Shaping a minibinder against an FHA domain-containing protein

A tryptophan on one helix was the most distinctive residue of the binding site on this target, an FHA domain-containing protein from Actinomycetes. A proline and a leucine on another helix offered more nonpolar surface, with charged side chains nearby. The structures and binding effects described here were all predicted by computation, and none was measured.

Target sequence: MGILDRIERGLDRGVTSVFSPGRGQLKPLDLAQGLKRECDDQIQVLDRTRTLAPNVYTIYLHSQDHERFASWQDTLLDELQRVLMEHAEKQRYMFVGGVHVDLAADDEVRAGRFETESRTERGSVAPATGAARTESGGSPIVEIDGQQYLLTGPVTVIGRGGDADIILEDTGVSRHHLELRTDASVGNEPAGGLVATDLGSTNGTFVDGERITTPVALQDRSLIKIGRTRLTVLLPAAGPVTW

Starting minibinder, 76 residues: QKLTKKELIKIFDYLYKELMQAAKELKKAAKNGDDDDEIEEIIEDMEFLIILMIKILDKMYDNDDFYRRYRRRRRR

The two are predicted to dock like this:
């Protein structure tokens, strides 16, 4: 029974923890502290170098407490998300999907308290924490405008459309512009490579200055241009065994 | 949904009170000689609150055309 099987069979619901702050009203800091504690409590050690953290969190609050945060909930949730990613960076945890935090009202939760539920939900991309950059086990990273994305699925679609895996705000980019695959190869390229395919885009896909018309195997630090957006590919070393 | 300036000020004041409480805890921890990990946690708590306060201020700037124009000129 592998760790992934346990996640699918027993841990999909997450483990609910109850946080009891001191006297007084529930505070934003209580939520941040509770999330970091839940994150630490629910890690899964995959091997000596890889520790997986849950990436989806729901905080359950009494409706009275929920209402106090509702008018600025998006600002609060964005910062809680940043805190989790920063914590994971510091603790060297990896994610396998996008990090999401949400608040939900639940009057069975006592006012002044909250309960946190977490789960691991695999996505096509995840934020690239420090552990992911060095201990990813061969997963590629794509860098766009200073942000790094760990490619956690076999297929990543990049485009302007809301259903793309990486969504760009570039009007020169087609809704489904570029496909990156980790499960394909071109010619004699080694396993663990990354293949770029233009999905019939209006303006084309350029790899290292050349427009592609067929799938192309990418090299470490290949530069991809779509519309006005530039992407840099960071591939793990795939050379021969060095011993 | 945009928040009014009055609502943003209320949120800012709420966060400010929390920041002042964290600052008191930091002073107490430093005086008691608490270990570096505990002090670091309080500093991280203060960072969380400060960033939220900055984001609330940015929303107030977005609602005030004059102040936004003034800030752009000064940054030149």
């Amino acid at each position: 029974m592998g760790i992934l099987d346990r996640i699918e069979r027993g841990l999909d619901r997450g483990v609910t923890s109850v946080f009891s702050p001191g006297r007084g009203q529930l505070k934003p800091l209580d939520l941040a502290q509770g999330l970091k504690r839940e994150c630490d409590d629910q890690i899964q050690v995959l091997d000596r170098t890889r520790t997986l953290a849950p990436n989806v969190y729901t905080i359950y609050l009494h409706s009275q407490d929920h209402e106090r945060f509702a008018s600025w909930q998006d600002t609060l949730l964005d910062e809680l998300q940043r805190v989790l990613m920063e914590h994971a960076e510091k603790q060297r945890y990896m994610f396998v999907g996008g990090v999401h935090v949400d608040l939900a009202a639940d009057d069975e939760v006592r006012a002044g308290r909250f309960e946190t539920e977490s789960r691991t939900e695999r996505g096509s991309v995840a934020p690239a924490t420090g552990a992911a950059r060095t201990e990813s086990g061969g997963s590629p990273i794509v860098e766009i405008d200073g942000q790094q994305y760990l490619l956690t699925g076999p297929v990543t679609v990049i485009g302007r459309g809301g259903d793309a895996d990486i969504i760009l705000e570039d009007t020169g980019v087609s809704r489904h512009h570029l496909e990156l695959r980790t499960d394909a190869s071109v010619g004699n390229e080694p396993a663990g490579g990354l293949v770029a395919t233009d999905l019939g885009s209006t303006n084309g896909t350029f790899v290292d200055g050349e427009r592609i018309t067929t799938p192309v195997a990418l090299q470490d630090r290949s530069l991809i241009k779509i519309g006005r957006t530039r992407l840099t590919v960071l591939l793990p070393a795939a050379g021969p065994v060095t011993w | 949904q945009k928040l009014t300036k009055k609502e943003l000020i209320k949120i800012f004041d709420y966060l400010y009170k929390e920041l002042m409480q964290a600052a008191k805890e930091l002073k107490k921890a430093a005086k008691n000689g608490d270990d570096d990990d505990e002090i670091e946690e309080i500093i991280e708590d203060m960072e969380f609150l400060i960033i939220l306060m900055i984001k609330i201020l940015d929303k107030m700037y977005d609602n005030d055309d004059f102040y936004r124009r003034y800030r752009r000129r000064r940054r030149r």

The binder met the site mainly through its second helix, with some help from its first. Each trial made one or more swaps in the working design, the best binder up to that point, and only improvements were carried forward.

The first trial was Y14H, in the first helix, where the tyrosine lay against target P28 and W72 and hydrogen-bonded to the backbone of L26. The swap appeared inconsequential for predicted binding. Histidine found no steady partner, and binder E18 lost its salt bridge to target K27, suggesting that these contacts were dispensable.

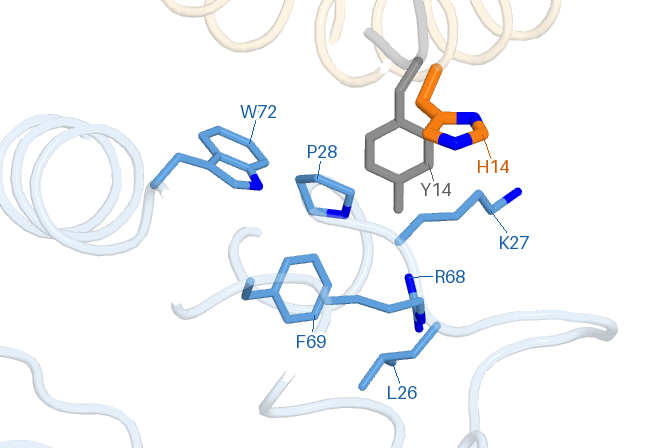
Y14H near target L26, P28 and W72, with the old side chain gray, the new one orange and target residues blue. The close-ups each come from a single predicted structure, whose polar contacts are dashed; only those that persist from model to model count as bonds in the text.

L52F replaced a second-helix leucine nestled among target W72, T75, L76 and E79. Under this swap, predicted affinity went down sharply. No reliable bound arrangement emerged, perhaps because the rigid ring was too large for the space.

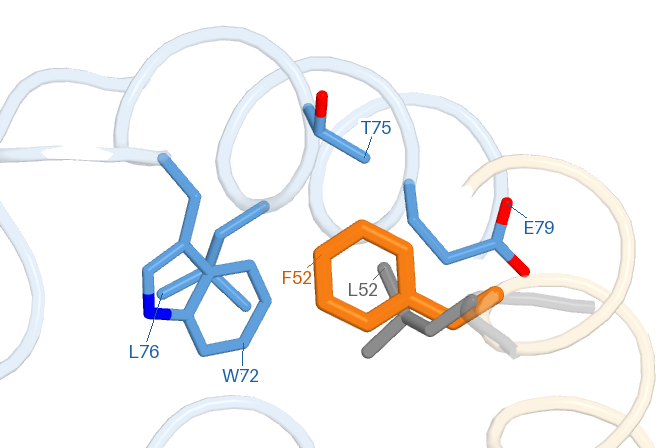
L52F laid onto the earlier pose, with target W72, T75, L76 and E79.

I42L and L49Y came together in the second helix, where I42 had no lasting contact and L49 touched target L29. Bearing both swaps, the binder was predicted to bind far more strongly, and it became the working design. Its L42 remained unengaged, while Y49 covered target P28 and L29 and hydrogen-bonded to the L29 backbone. Binder K55 also gained a salt bridge to target D78. The tyrosine's broad ring and hydroxyl offered a plausible explanation, although this trial did not separate the swaps.

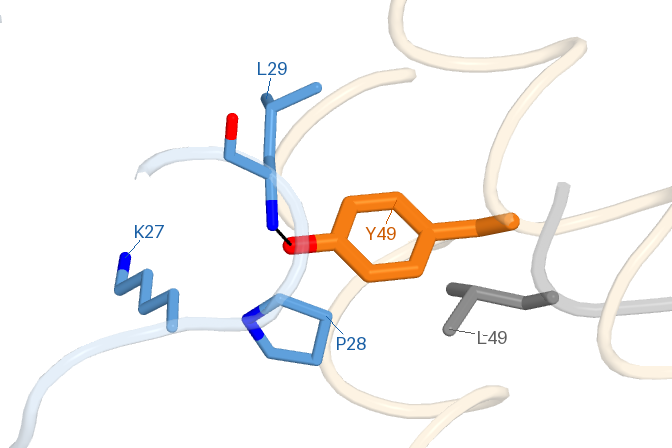
L49Y beside target K27, P28 and L29.

E47D shortened a second-helix glutamate lying near the like charge of target E86, while Y49F removed the hydroxyl bonded to target L29. Their computed effect on binding, judged against the working design, was a reduction. Aspartate stayed near E86, and phenylalanine touched only L29. The lost hydrogen bond and P28 contact seemed the likelier cause.

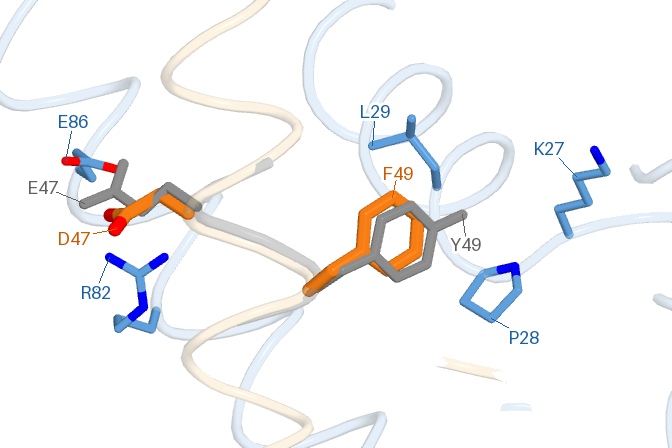
Y49F and E47D with target P28, L29, R82 and E86.

Another trial combined E25F, F48V, K55I and I56N. Binder F48 sat among target P28, L29, A32, E79, L80 and V83, and binder K55 touched target T75 and paired with D78 and E79. Binder I56 grazed T75, while E25 had no steady partner. Following these swaps, the modelled complex showed greatly impaired binding, and the binder could not be placed with confidence. Reduced packing and a lost positive charge may both have contributed.

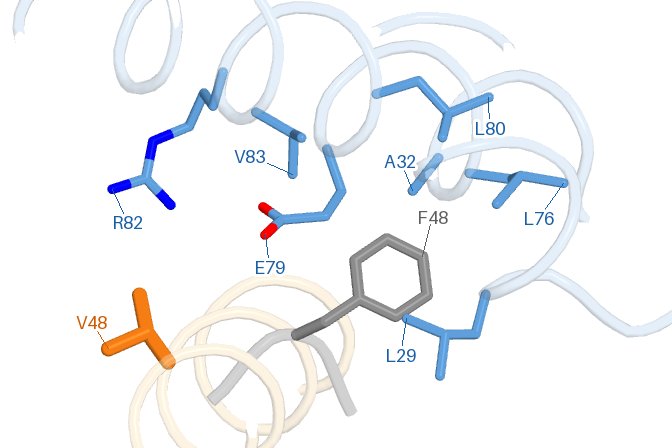
F48V laid onto the earlier pose, with target L29, A32, E79, L80 and V83.

E47D was then tried alone on the glutamate near target E86. In the prediction, this variant seemed to bind about as strongly as the working design. Aspartate made no steady contact, and the salt bridge from binder E40 to target K90 lapsed without evident cost. This pointed to Y49F as the source of the earlier pair's decline.

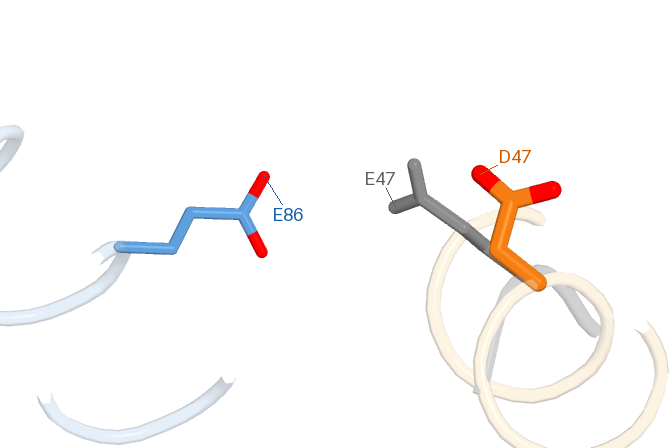
E47D opposite target E86.

E18H replaced the first-helix glutamate that leaned on target K27 and paired with its charge. The swap appeared to make little difference to computed binding. Histidine still touched K27 without the salt bridge, and binder Y14 gained contact with target R68 and W72 as some other contacts faded. Water competes for surface ion pairs, which may explain why this one mattered little.

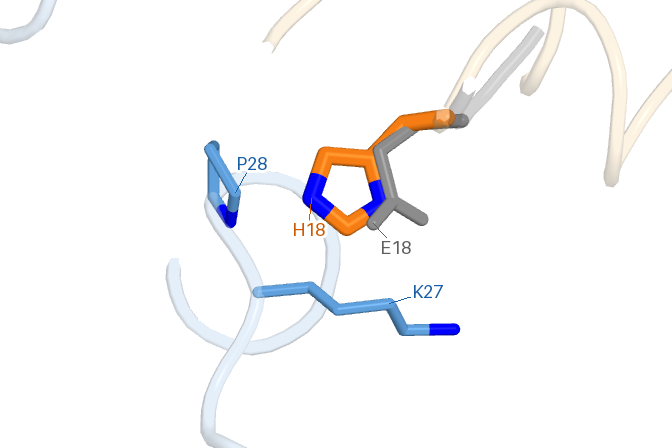
E18H beside target K27 and P28.

F48M and Y49L exchanged both of the adjacent rings that covered target P28 and L29. Under these swaps, predicted affinity fell steeply. Methionine reached the same residues as phenylalanine, but leucine lost P28 and the backbone hydrogen bond, and binder K55 parted from target D78. Losing the tyrosine probably contributed, though a cost from the more flexible methionine could not be excluded.

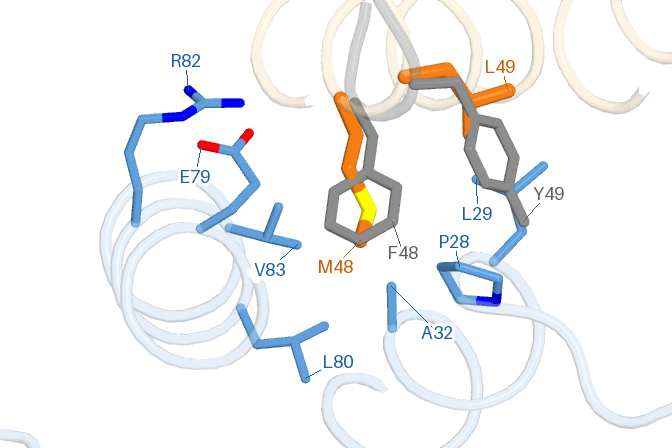
F48M and Y49L with target P28, L29, A32 and E79, the old binder laid onto the new pose.

Y49F alone removed just the hydroxyl from the tyrosine on target P28 and L29. Bearing this swap, the binder was expected to bind less strongly. The ring kept its contact with L29 but lost P28 along with the hydrogen bond, suggesting that the hydroxyl both gripped the backbone and positioned the ring.

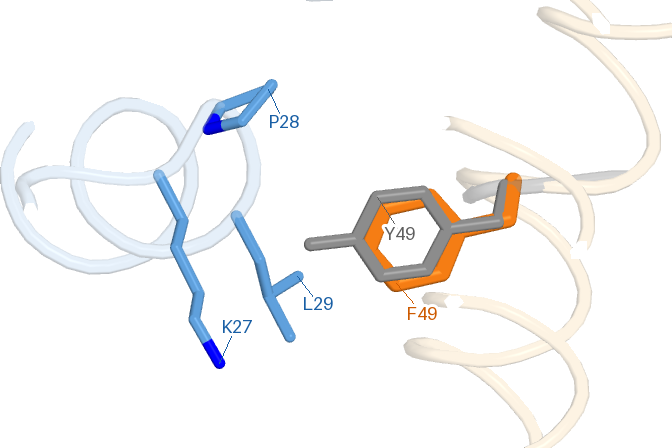
Y49F beside target K27, P28 and L29.

E18N and E47Q turned two acids into neutral amides, the first paired with target K27 and the second near target E86. Their predicted effect on binding, relative to the working design, was neutral. Asparagine only brushed K27, and glutamine had no steady partner. As in the single swaps at these positions, the changes seemed to matter little.

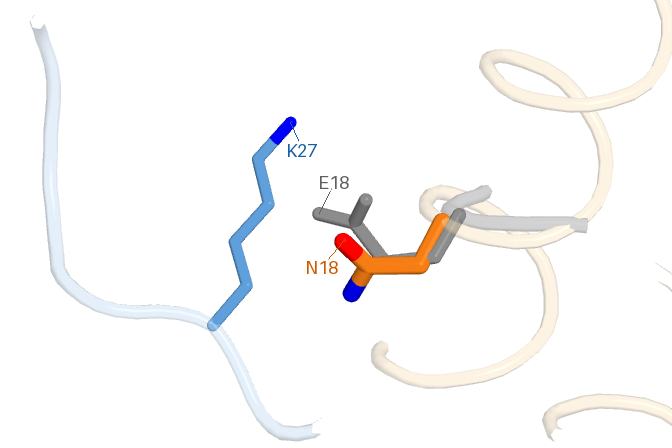
E18N next to target K27.

E41Y altered a second-helix glutamate that scarcely reached target Q33. Following the swap, the modelled complex showed improved binding, and the variant became the working design. Tyrosine rested on target L29 and hydrogen-bonded to D30, while binder E44 also met L29 and binder E25 paired with target K27. The gain probably came from covering more of the leucine while securing a polar partner beside it.

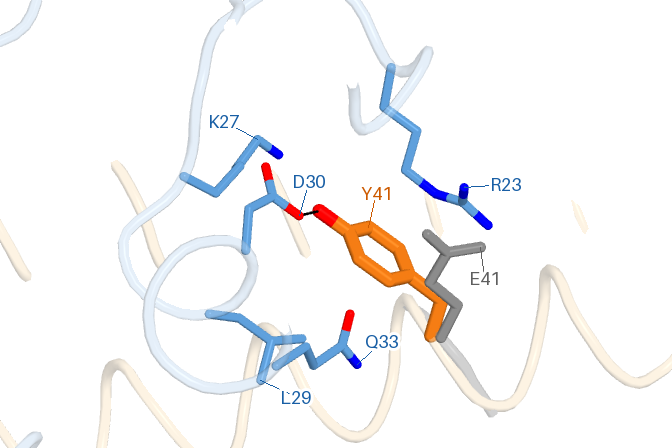
E41Y with target L29, D30 and Q33, the old binder laid onto the new pose.

I11A trimmed a first-helix isoleucine lying against target W72. The swap appeared inconsequential for modelled binding and was not kept. Alanine still reached the tryptophan, and binder F48 and L52 gained contact with target L76, so a small resettling may have offset the lost bulk.

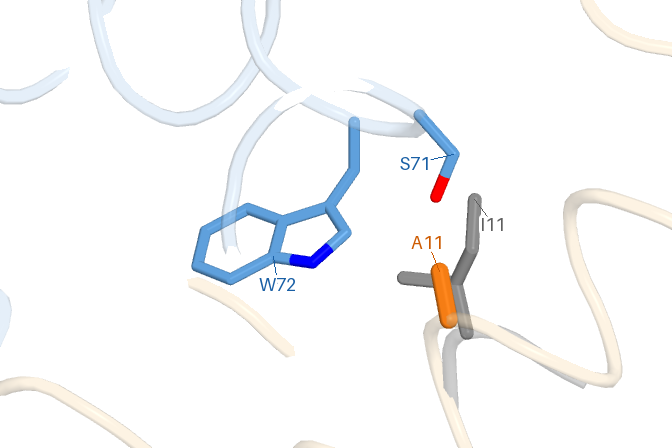
I11A beside target S71 and W72.

L52T put a shorter, polar residue in place of the leucine, which by then touched target P28, W72 and E79. Under this swap, computed affinity went down a long way. Threonine merely skimmed target W72, T75 and E79, the binder shifted, and its K55 lost hold of target T75 and D78. Leucine's nonpolar bulk apparently helped seat the helix.

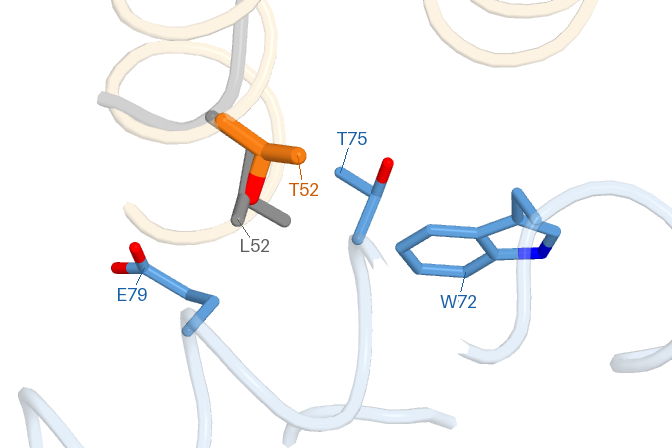
L52T with target W72, T75 and E79, the old binder laid onto the new pose.

D37Q, E38S, L52F and K55N were made together. Binder D37 and E38 had no steady contacts, L52 lay against target P28, W72 and E79, and binder K55 touched target T75 and bridged to D78 and E79. Bearing these swaps, the binder was predicted to bind far less strongly. Phenylalanine kept the leucine's partners and added target L76, but asparagine lost the salt bridges, and serine only grazed target R23. The missing charge and an ill-fitting ring were both plausible causes, though the contacts themselves showed no misfit.

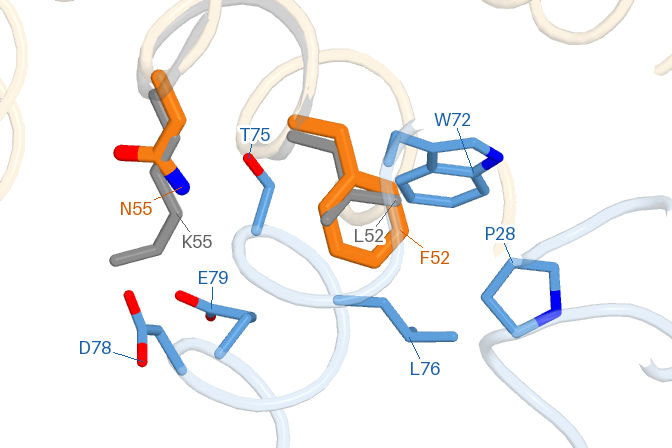
L52F and K55N with target W72, T75, L76, D78 and E79.

I9G, I11A, D45L and F48L spanned both helices. Binder I9 had no steady partner, and I11 touched target W72. Binder D45 formed a salt bridge with target K27, and binder F48 met target P28, L29, A32 and E79. The predicted effect on binding, judged against the working design, was an improvement, and all four were kept. Glycine stayed unengaged and alanine retained W72. Binder L45 lay across K27 and L29, L48 kept the ring's partners except A32, and binder E18 paired with K27. Extra nonpolar cover for L29 and the lysine's hydrocarbon stem may have helped, but no single swap could be credited.

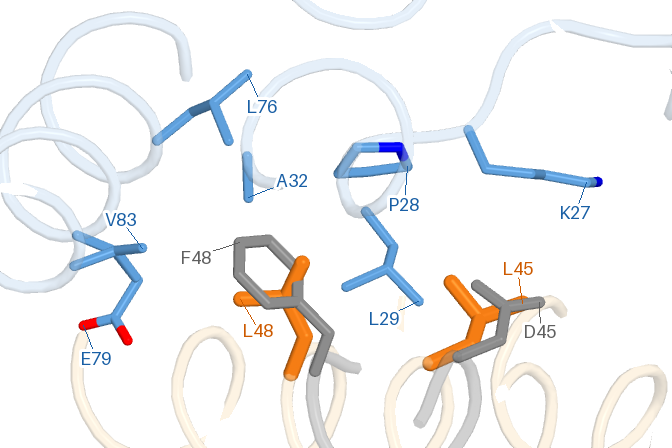
F48L and D45L with target K27, P28, L29, A32 and E79.

That variant was the best overall, with predicted binding far better than at the start. It carried I9G, I11A, E41Y, I42L, D45L, F48L and L49Y.

Final sequence: QKLTKKELGKAFDYLYKELMQAAKELKKAAKNGDDDDEIEYLIELMELYIILMIKILDKMYDNDDFYRRYRRRRRR

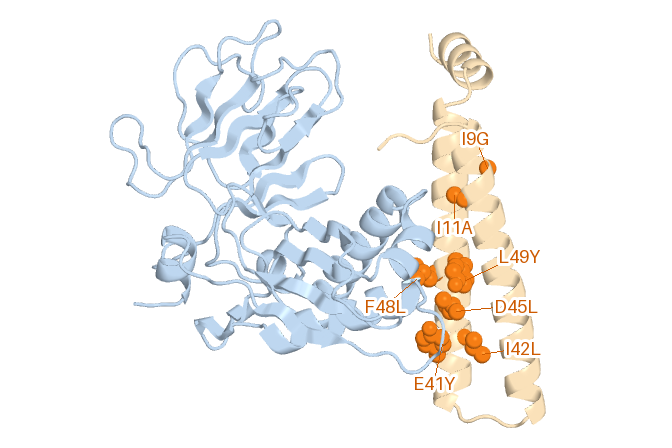
The whole final complex, with the target pale blue, the binder pale orange and side chains that differ from the start as orange spheres.

The predictions favored a binder whose second helix covered target P28 and L29 with leucines at 45 and 48 and tyrosines at 41 and 49. Binder Y41 added a hydrogen bond to target D30. Tyrosine outperformed phenylalanine at 49, although its backbone hydrogen bond was not evident in the final complex. Against target W72 and T75, the preference was for leucine at 52, with binder K55 nearby to pair with target E79. Binder positions 11, 14, 18 and 47 tolerated the single swaps tried. The changes to avoid, by these predictions, were a bulky ring or a small polar residue at 52, loss of the hydroxyl at 49 and, less certainly because it was never tested alone, loss of the lysine at 55.